The target is an HK97 gp10 family phage protein from Haloferacales.

Target sequence: METHGTIAPASLDEAEAAFDRVGPTAQVVVRETAKAMEFDREEYSERVTGDVIETVRNALFAESLSVTVGTRAEFDDWRSTHEEYVVVELGNPDVERVAWHAVPFAETVLATTFQNEEDAAVSTLRRNAFGRVYRDALLGEEAEGDDDASAGADDDTATDAAGTDGDATGADR

Starting binder: NEEDEFEKLKKEFIKKLKKAFEPLLDAFEEGKSEKKLYKPTREFLRIVKEFIKIFNLEEFLRRRRRRRRR

Here is the predicted structure of the unmutated complex.
Amino acid sequence: METHGTIAPASLDEAEAAFDRVGPTAQVVVRETAKAMEFDREEYSERVTGDVIETVRNALFAESLSVTVGTRAEFDDWRSTHEEYVVVELGNPDVERVAWHAVPFAETVLATTFQNEEDAAVSTLRRNAFGRVYRDALLGEEAEGDDDASAGADDDTATDAAGTDGDATGADR
Amino acid sequence: NEEDEFEKLKKEFIKKLKKAFEPLLDAFEEGKSEKKLYKPTREFLRIVKEFIKIFNLEEFLRRRRRRRRR
């Protein structure tokens, strides 16, 4: 059982503080990359909008969330001592590997099952934890969805889920 | 020498950064959904994280501080 990542806020105030700390990093990262690509001022202001910087910030926060990876038995043991948490589990329940992230201030634990692609599962879990819990709490914007139109909307889905299984695309929403 | 090797490694890494960042900007400009933006953004951030790990975050921050003294 191993844990990866550094952001595991116990309260909304801690989540806000962590989110505020990643903002400047996202700005620096985007600005320095554009400099390395030799953008002039006009090209920068047209292409590197506030929405791009916010997207990088949100992903930076999500990809920093602490995730525990273990077996189904280890996750079930964790649940047995945290019965007040609502469980949101994505993926096929019949596989043995589970990644999870607990959010104490929301009394929610998000989990994703997977067979082989641990990194993809961890990243899917982080994206869903951000979209389902942290986005609303930190930005007030909810979440409308994750969009879902998952069914057929655009269709990129095929490429997204192709390599990993644990198919969490049906996680709804 | 060491300085040349450092610059060569840095140039190679900047190329990786460009290859990851351009698709992110293109996806945004094409109006892709937030779901479709996440994967390019994650790949960009993975490369940034590797750069910071290899090239020392302290050196990066020190350069920023020195510029502020103007």
């Amino acid at each position: 059982m191993e844990t990866h990542g550094t952001i595991a806020p116990a309260s909304l105030d801690e989540a806000e503080a962590a989110f505020d700390r990643v903002g400047p990093t996202a700005q620096v990262v985007v600005r320095e990359t554009a400099k390395a690509m030799e953008f002039d001022r006009e090209e920068y202001s047209e292409r590197v909008t506030g929405d791009v910087i916010e997207t990088v910030r949100n992903a930076l926060f999500a990809e920093s969330l602490s995730v525990t990876v273990g077996t189904r038995a280890e996750f079930d043991d964790w649940r047995s001592t945290h019965e007040e948490y609502v469980v949101v589990e994505l993926g096929n329940p019949d596989v043995e590997r589970v990644a999870w992230h607990a959010v104490p201030f929301a009394e929610t634990v998000l989990a994703t099952t997977f067979q082989n692609e641990e990194d993809a599962a961890v990243s899917t879990l982080r994206r869903n934890a951000f979209g389902r819990v942290y986005r609303d709490a930190l930005l007030g914007e909810e979440a409308e969805g994750d969009d879902d139109a998952s069914a057929g909307a655009d269709d990129d889905t095929a490429t997204d889920a192709a390599g990993t299984d644990g198919d969490a695309t049906g996680a709804d929403r | 020498n060491e300085e040349d090797e450092f610059e060569k490694l840095k140039k190679e890494f900047i190329k990786k950064l460009k290859k990851a960042f351009e698709p992110l900007l293109d996806a945004f400009e094409e109006g892709k959904s937030e779901k479709k933006l996440y994967k390019p953004t994650r790949e960009f951030l993975r490369i940034v994280k590797e750069f910071i790990k290899i090239f020392n975050l302290e050196e990066f921050l020190r350069r920023r501080r020195r510029r502020r003294r103007r």

Every structure and binding outcome here comes from prediction, and none has been measured.

What happens when the binder takes L17Y in its first helix and R42F in its second? The mutant is predicted to bind far more weakly than the parent sequence, meaning the best design so far. L17 only grazes target T33, while R42 lies against target E63 and hydrogen-bonds to target S123. Phenylalanine cannot make that bond, and tyrosine may crowd position 17, but the mutant cannot be placed reliably on the target and neither change can be singled out. Both are dropped.

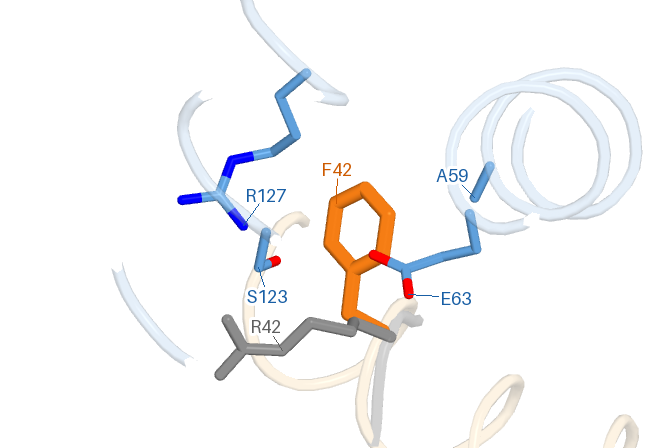
R42F near target A59, E63, S123 and R127, with the old side chain gray, the new one orange and target residues blue. In every panel, a dashed line is a polar contact in that particular model; a bond that most other predictions lack is treated as absent in the text.

What does F60Y, late in the binder's second helix, do? Predicted binding is essentially unchanged. Neither ring makes a lasting contact with the target, so the added hydroxyl probably has nothing to act on. The parent sequence stays.

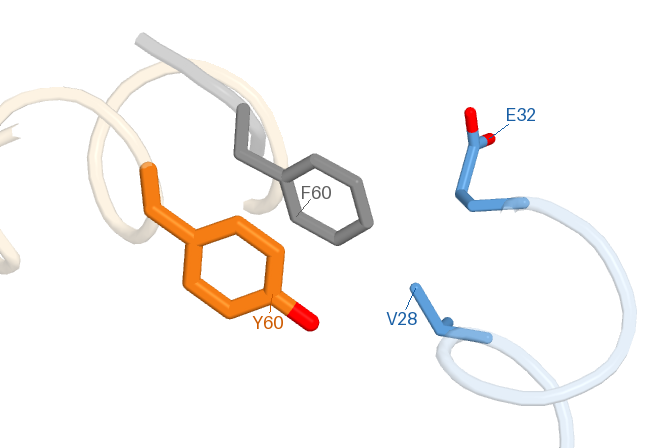
F60Y with target V28 and E32.

How does L25I, in the first helix, fare? It is predicted to impair binding severely and is discarded. Binder L25 nestles against target F39, R47 and V52, whereas the mutant has no dependable docked position. Isoleucine is just as hydrophobic but branches closer to the backbone, which suggests that shape matters at this site.

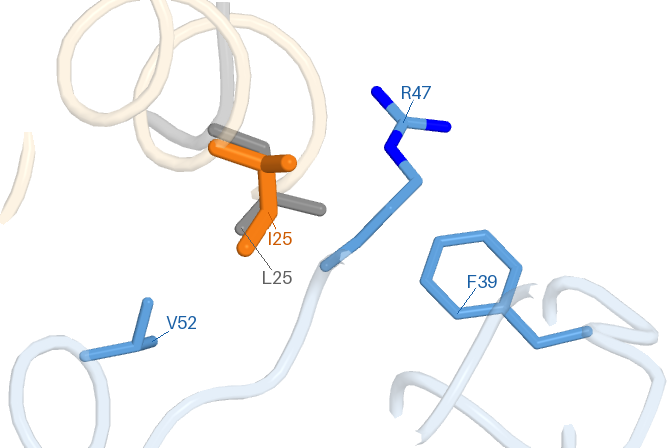
L25I with target F39, R47 and V52.

What about F28I, one turn further along? This mutant is predicted to bind more tightly. The binder's phenylalanine rests on target D51 and V52, and the isoleucine sits against V52 and T55. Binder F21 also gains contact with target V52, and binder K35 meets target R127 despite their shared positive charge. A compact aliphatic side chain may let the helix settle better than a ring does. F28I enters the parent sequence.

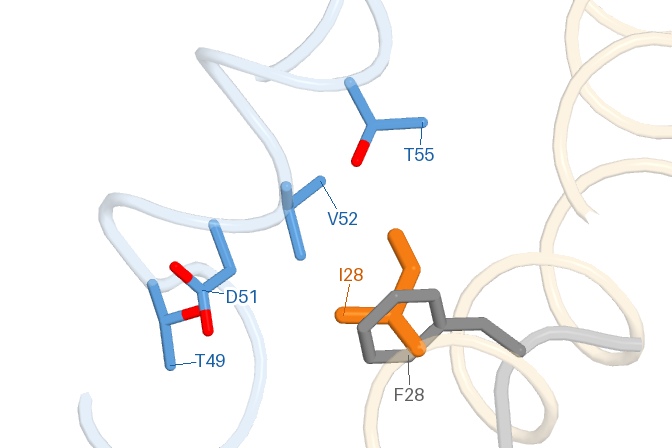
F28I with target T49, D51, V52 and T55.

How does the second helix respond to L45I? Predicted binding becomes much weaker. Binder L45 touches target A59 and L60, and isoleucine adds V56 and E63. However, the binder shifts, its E34 loses a hydrogen bond to target N58, and its K35 leaves target R127. Branching near the backbone may force a poorer overall fit despite the new contacts. Leucine stays.

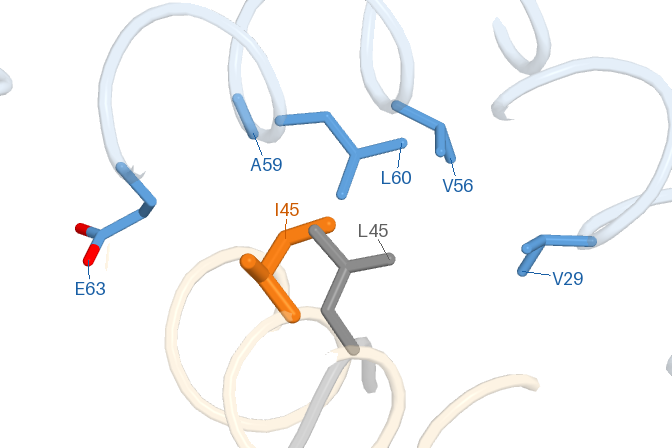
L45I with target V29, V56, A59, L60 and E63.

What comes of pairing S33Q, in the binder's loop, with Y38K, in its second helix? The pair is far inferior by the score and is dropped. S33 has no persistent target contact, but Y38 spreads over target A59, A62, E63 and R127 and hydrogen-bonds to E63. No trustworthy complex emerges for the mutant. Losing the ring is the likelier cause, though the changes are not separated here.

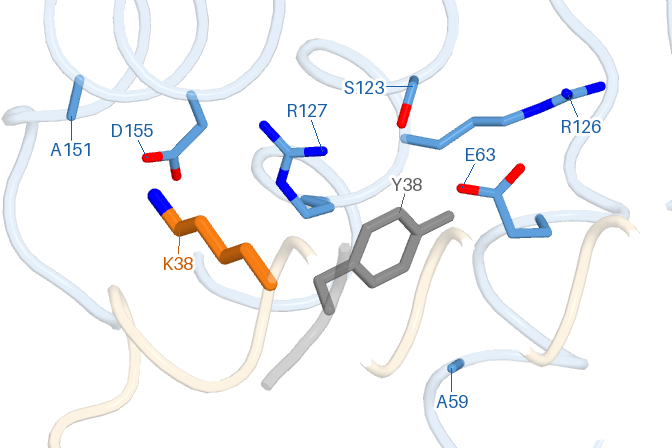
Y38K with target residues including A59, E63, S123, R126 and R127.

What do V48A and E50Q do together in the second helix? They are predicted to improve binding. Binder V48 presses on target V29, while alanine only brushes V29 and T33. Position 50 stays clear of the target either way. The binder repositions, bringing its L45 onto target V56, its F51 onto target A36 and its I52 onto target V29. The smaller side chain may make room for this, but removing a negative charge could also help against an acidic target. Both changes join the parent sequence, with the credit undivided.

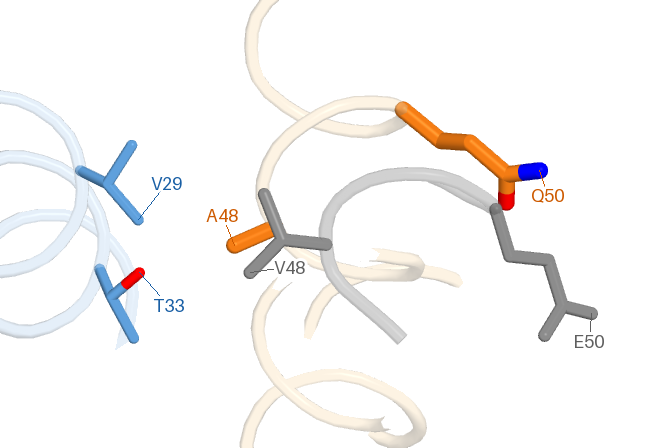
V48A and E50Q with target V29 and T33.

Back in the first helix, what is the effect of L25H? The mutant is predicted to bind more weakly, so leucine is retained. Histidine keeps the contact with target R47 but gives up F39 and V52, and binder F21 slips off target T33 and V52. Taken with L25I, this suggests that the site needs both leucine's shape and its nonpolar surface.

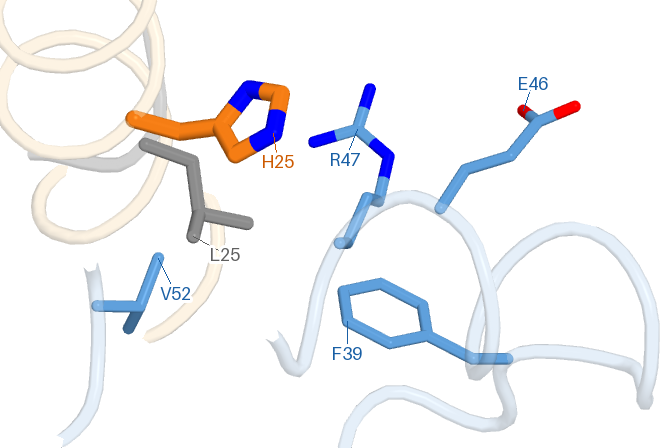
L25H with target F39, E46, R47 and V52.

How does F21Y in the first helix combine with K35A in the second? The combination is predicted to impair binding and is set aside. Binder F21 lies among target T33, M37, F39 and V52. Tyrosine leaves T33 and hydrogen-bonds to the backbone of target R47, while binder L25 loses target F39 and V52. Alanine at 35 removes the like-charge pairing with target R127 and most of that contact. The new bond may come at the cost of hydrophobic packing, but this mutant cannot apportion the loss.

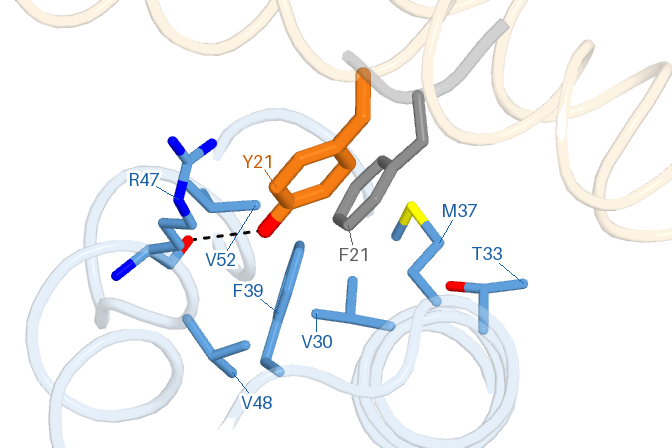
F21Y with target residues including T33, M37, F39, R47 and V52.

What follows from E43N in the second helix? The score hardly moves, and the change is not kept. Neither side chain engages the target consistently, so this charge appears to matter little.

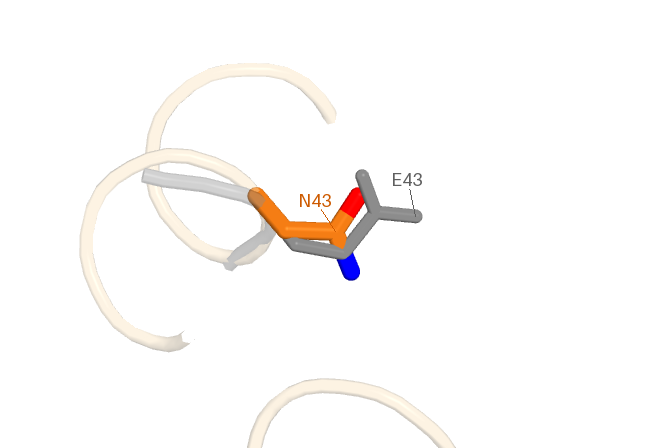
E43N, with no target residue near enough to be drawn.

What if K35A is paired with T41A, also in the second helix? Predicted binding stays about level. Binder T41 sits against target T55, V56 and A59, whereas alanine just skims T55 and A59. A35 only lightly touches target R127 and D146. Either both trims are tolerated or their effects cancel, and the parent sequence stands.

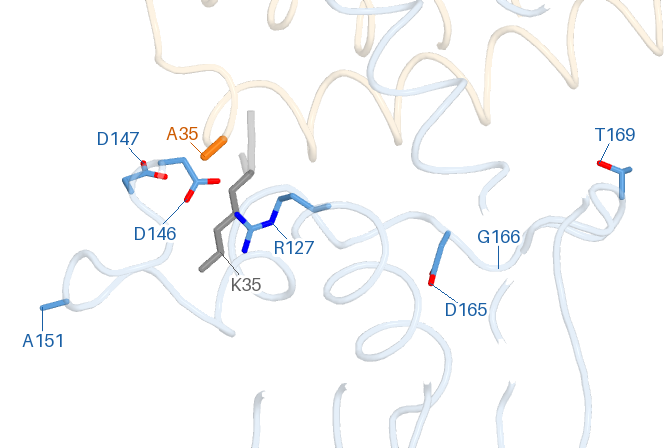
K35A with target residues including R127, D146 and D147.

And K35A by itself? It makes no clear difference to predicted binding and is not adopted. Alanine still touches target R127, without lysine's positive charge, so that repulsion seems to cost little. The result also suggests that T41A is roughly neutral, and that K35A alone does not explain the loss seen alongside F21Y.

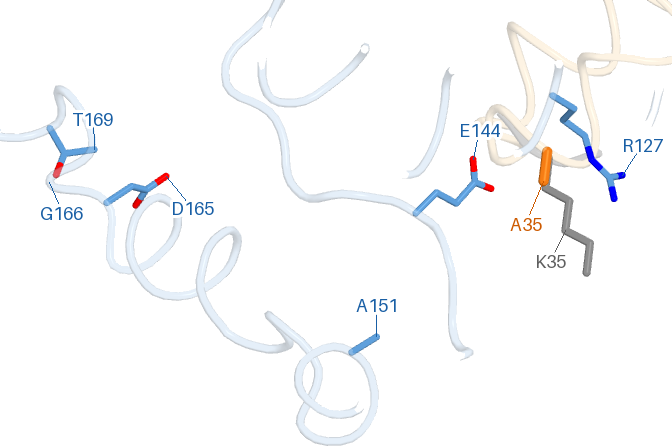
K35A with target residues including R127, E144 and A151.

Where does I52L, in the second helix, leave the binder? It scores about the same as the parent sequence, which is retained. Both side chains rest on target V29 and E32. This site appears less particular about branching than binder positions 25 and 45.

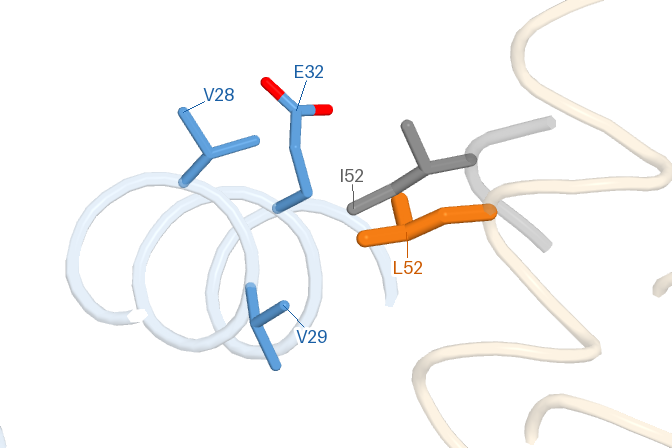
I52L with target V28, V29 and E32.

What does Y38E do in the same helix? The mutant is inferior by the score and is discarded. Glutamate keeps the contact with target R127 but loses A59, A62 and E63, including the hydrogen bond. Binder E34 also lets go of target N58 and F130, and a new salt bridge from binder K49 to target E63 does not compensate. As with the lysine mutant, a flexible charged chain seems a poor substitute for tyrosine's broad ring and hydroxyl.

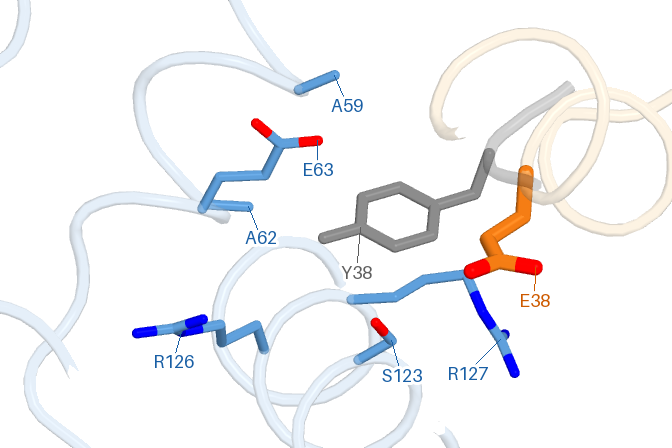
Y38E with target A59, A62, E63, S123, R126 and R127.

What happens when F21Y is paired with P40A, in the second helix? Predicted binding is about even with the parent sequence, and neither change is kept. Y21 again bonds to the backbone of target R47 while binder L25 loses target F39 and V52, and the binder shifts. Position 40 has no regular target contact before or after. Replacing proline might steady the helix and offset a cost of tyrosine, but the contacts do not explain why the two F21Y mutants differ.

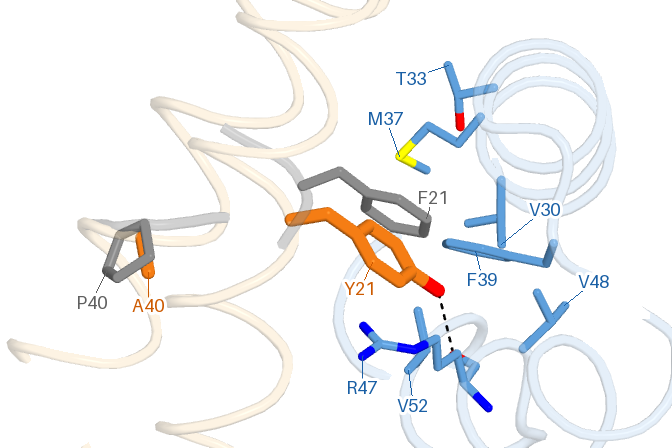
F21Y and P40A with target residues including T33, M37, F39, R47 and V52.

The best design carries F28I, V48A and E50Q. It is predicted to bind far more tightly than the starting binder, with a confidently modelled interface.

Final binder: NEEDEFEKLKKEFIKKLKKAFEPLLDAIEEGKSEKKLYKPTREFLRIAKQFIKIFNLEEFLRRRRRRRRR

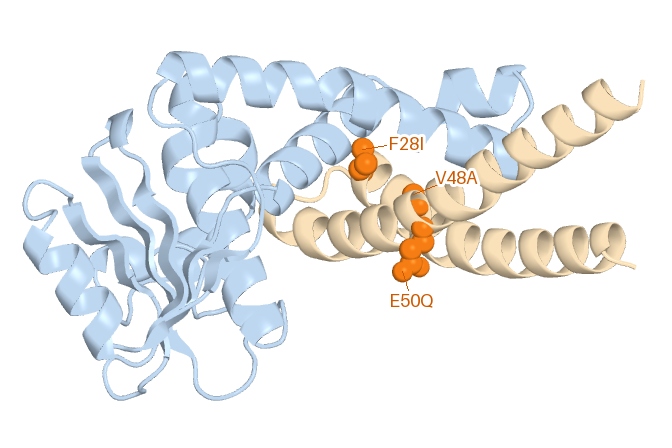
The final complex, with the target pale blue, the binder pale orange and side chains that differ from the start as orange spheres.

The predictions favor two binder helices that lay well-fitted nonpolar side chains on the target. On the first, they favor F21 and L25 against the patch formed by target M37, F39 and V52, and isoleucine over phenylalanine at 28, beside target T55. Binder E22, D26 and E29 form salt bridges with target R47, though none was varied.

On the second helix, they favor tyrosine at 38, spanning target A59, A62, E63 and R127, and leucine at 45, against target V56, A59 and L60. Alanine at 48, together with glutamine at 50, accompanies binder F51 and I52 reaching target A36 and V29. Binder R42, beside target E63 and S123, is worth keeping, although it was never changed alone. Positions 35, 41, 43, 52 and 60 appear to tolerate the changes tried. The predictions argue against isoleucine at 25 or 45, histidine at 25 and a charged residue at 38, and they show no gain from tyrosine at 21.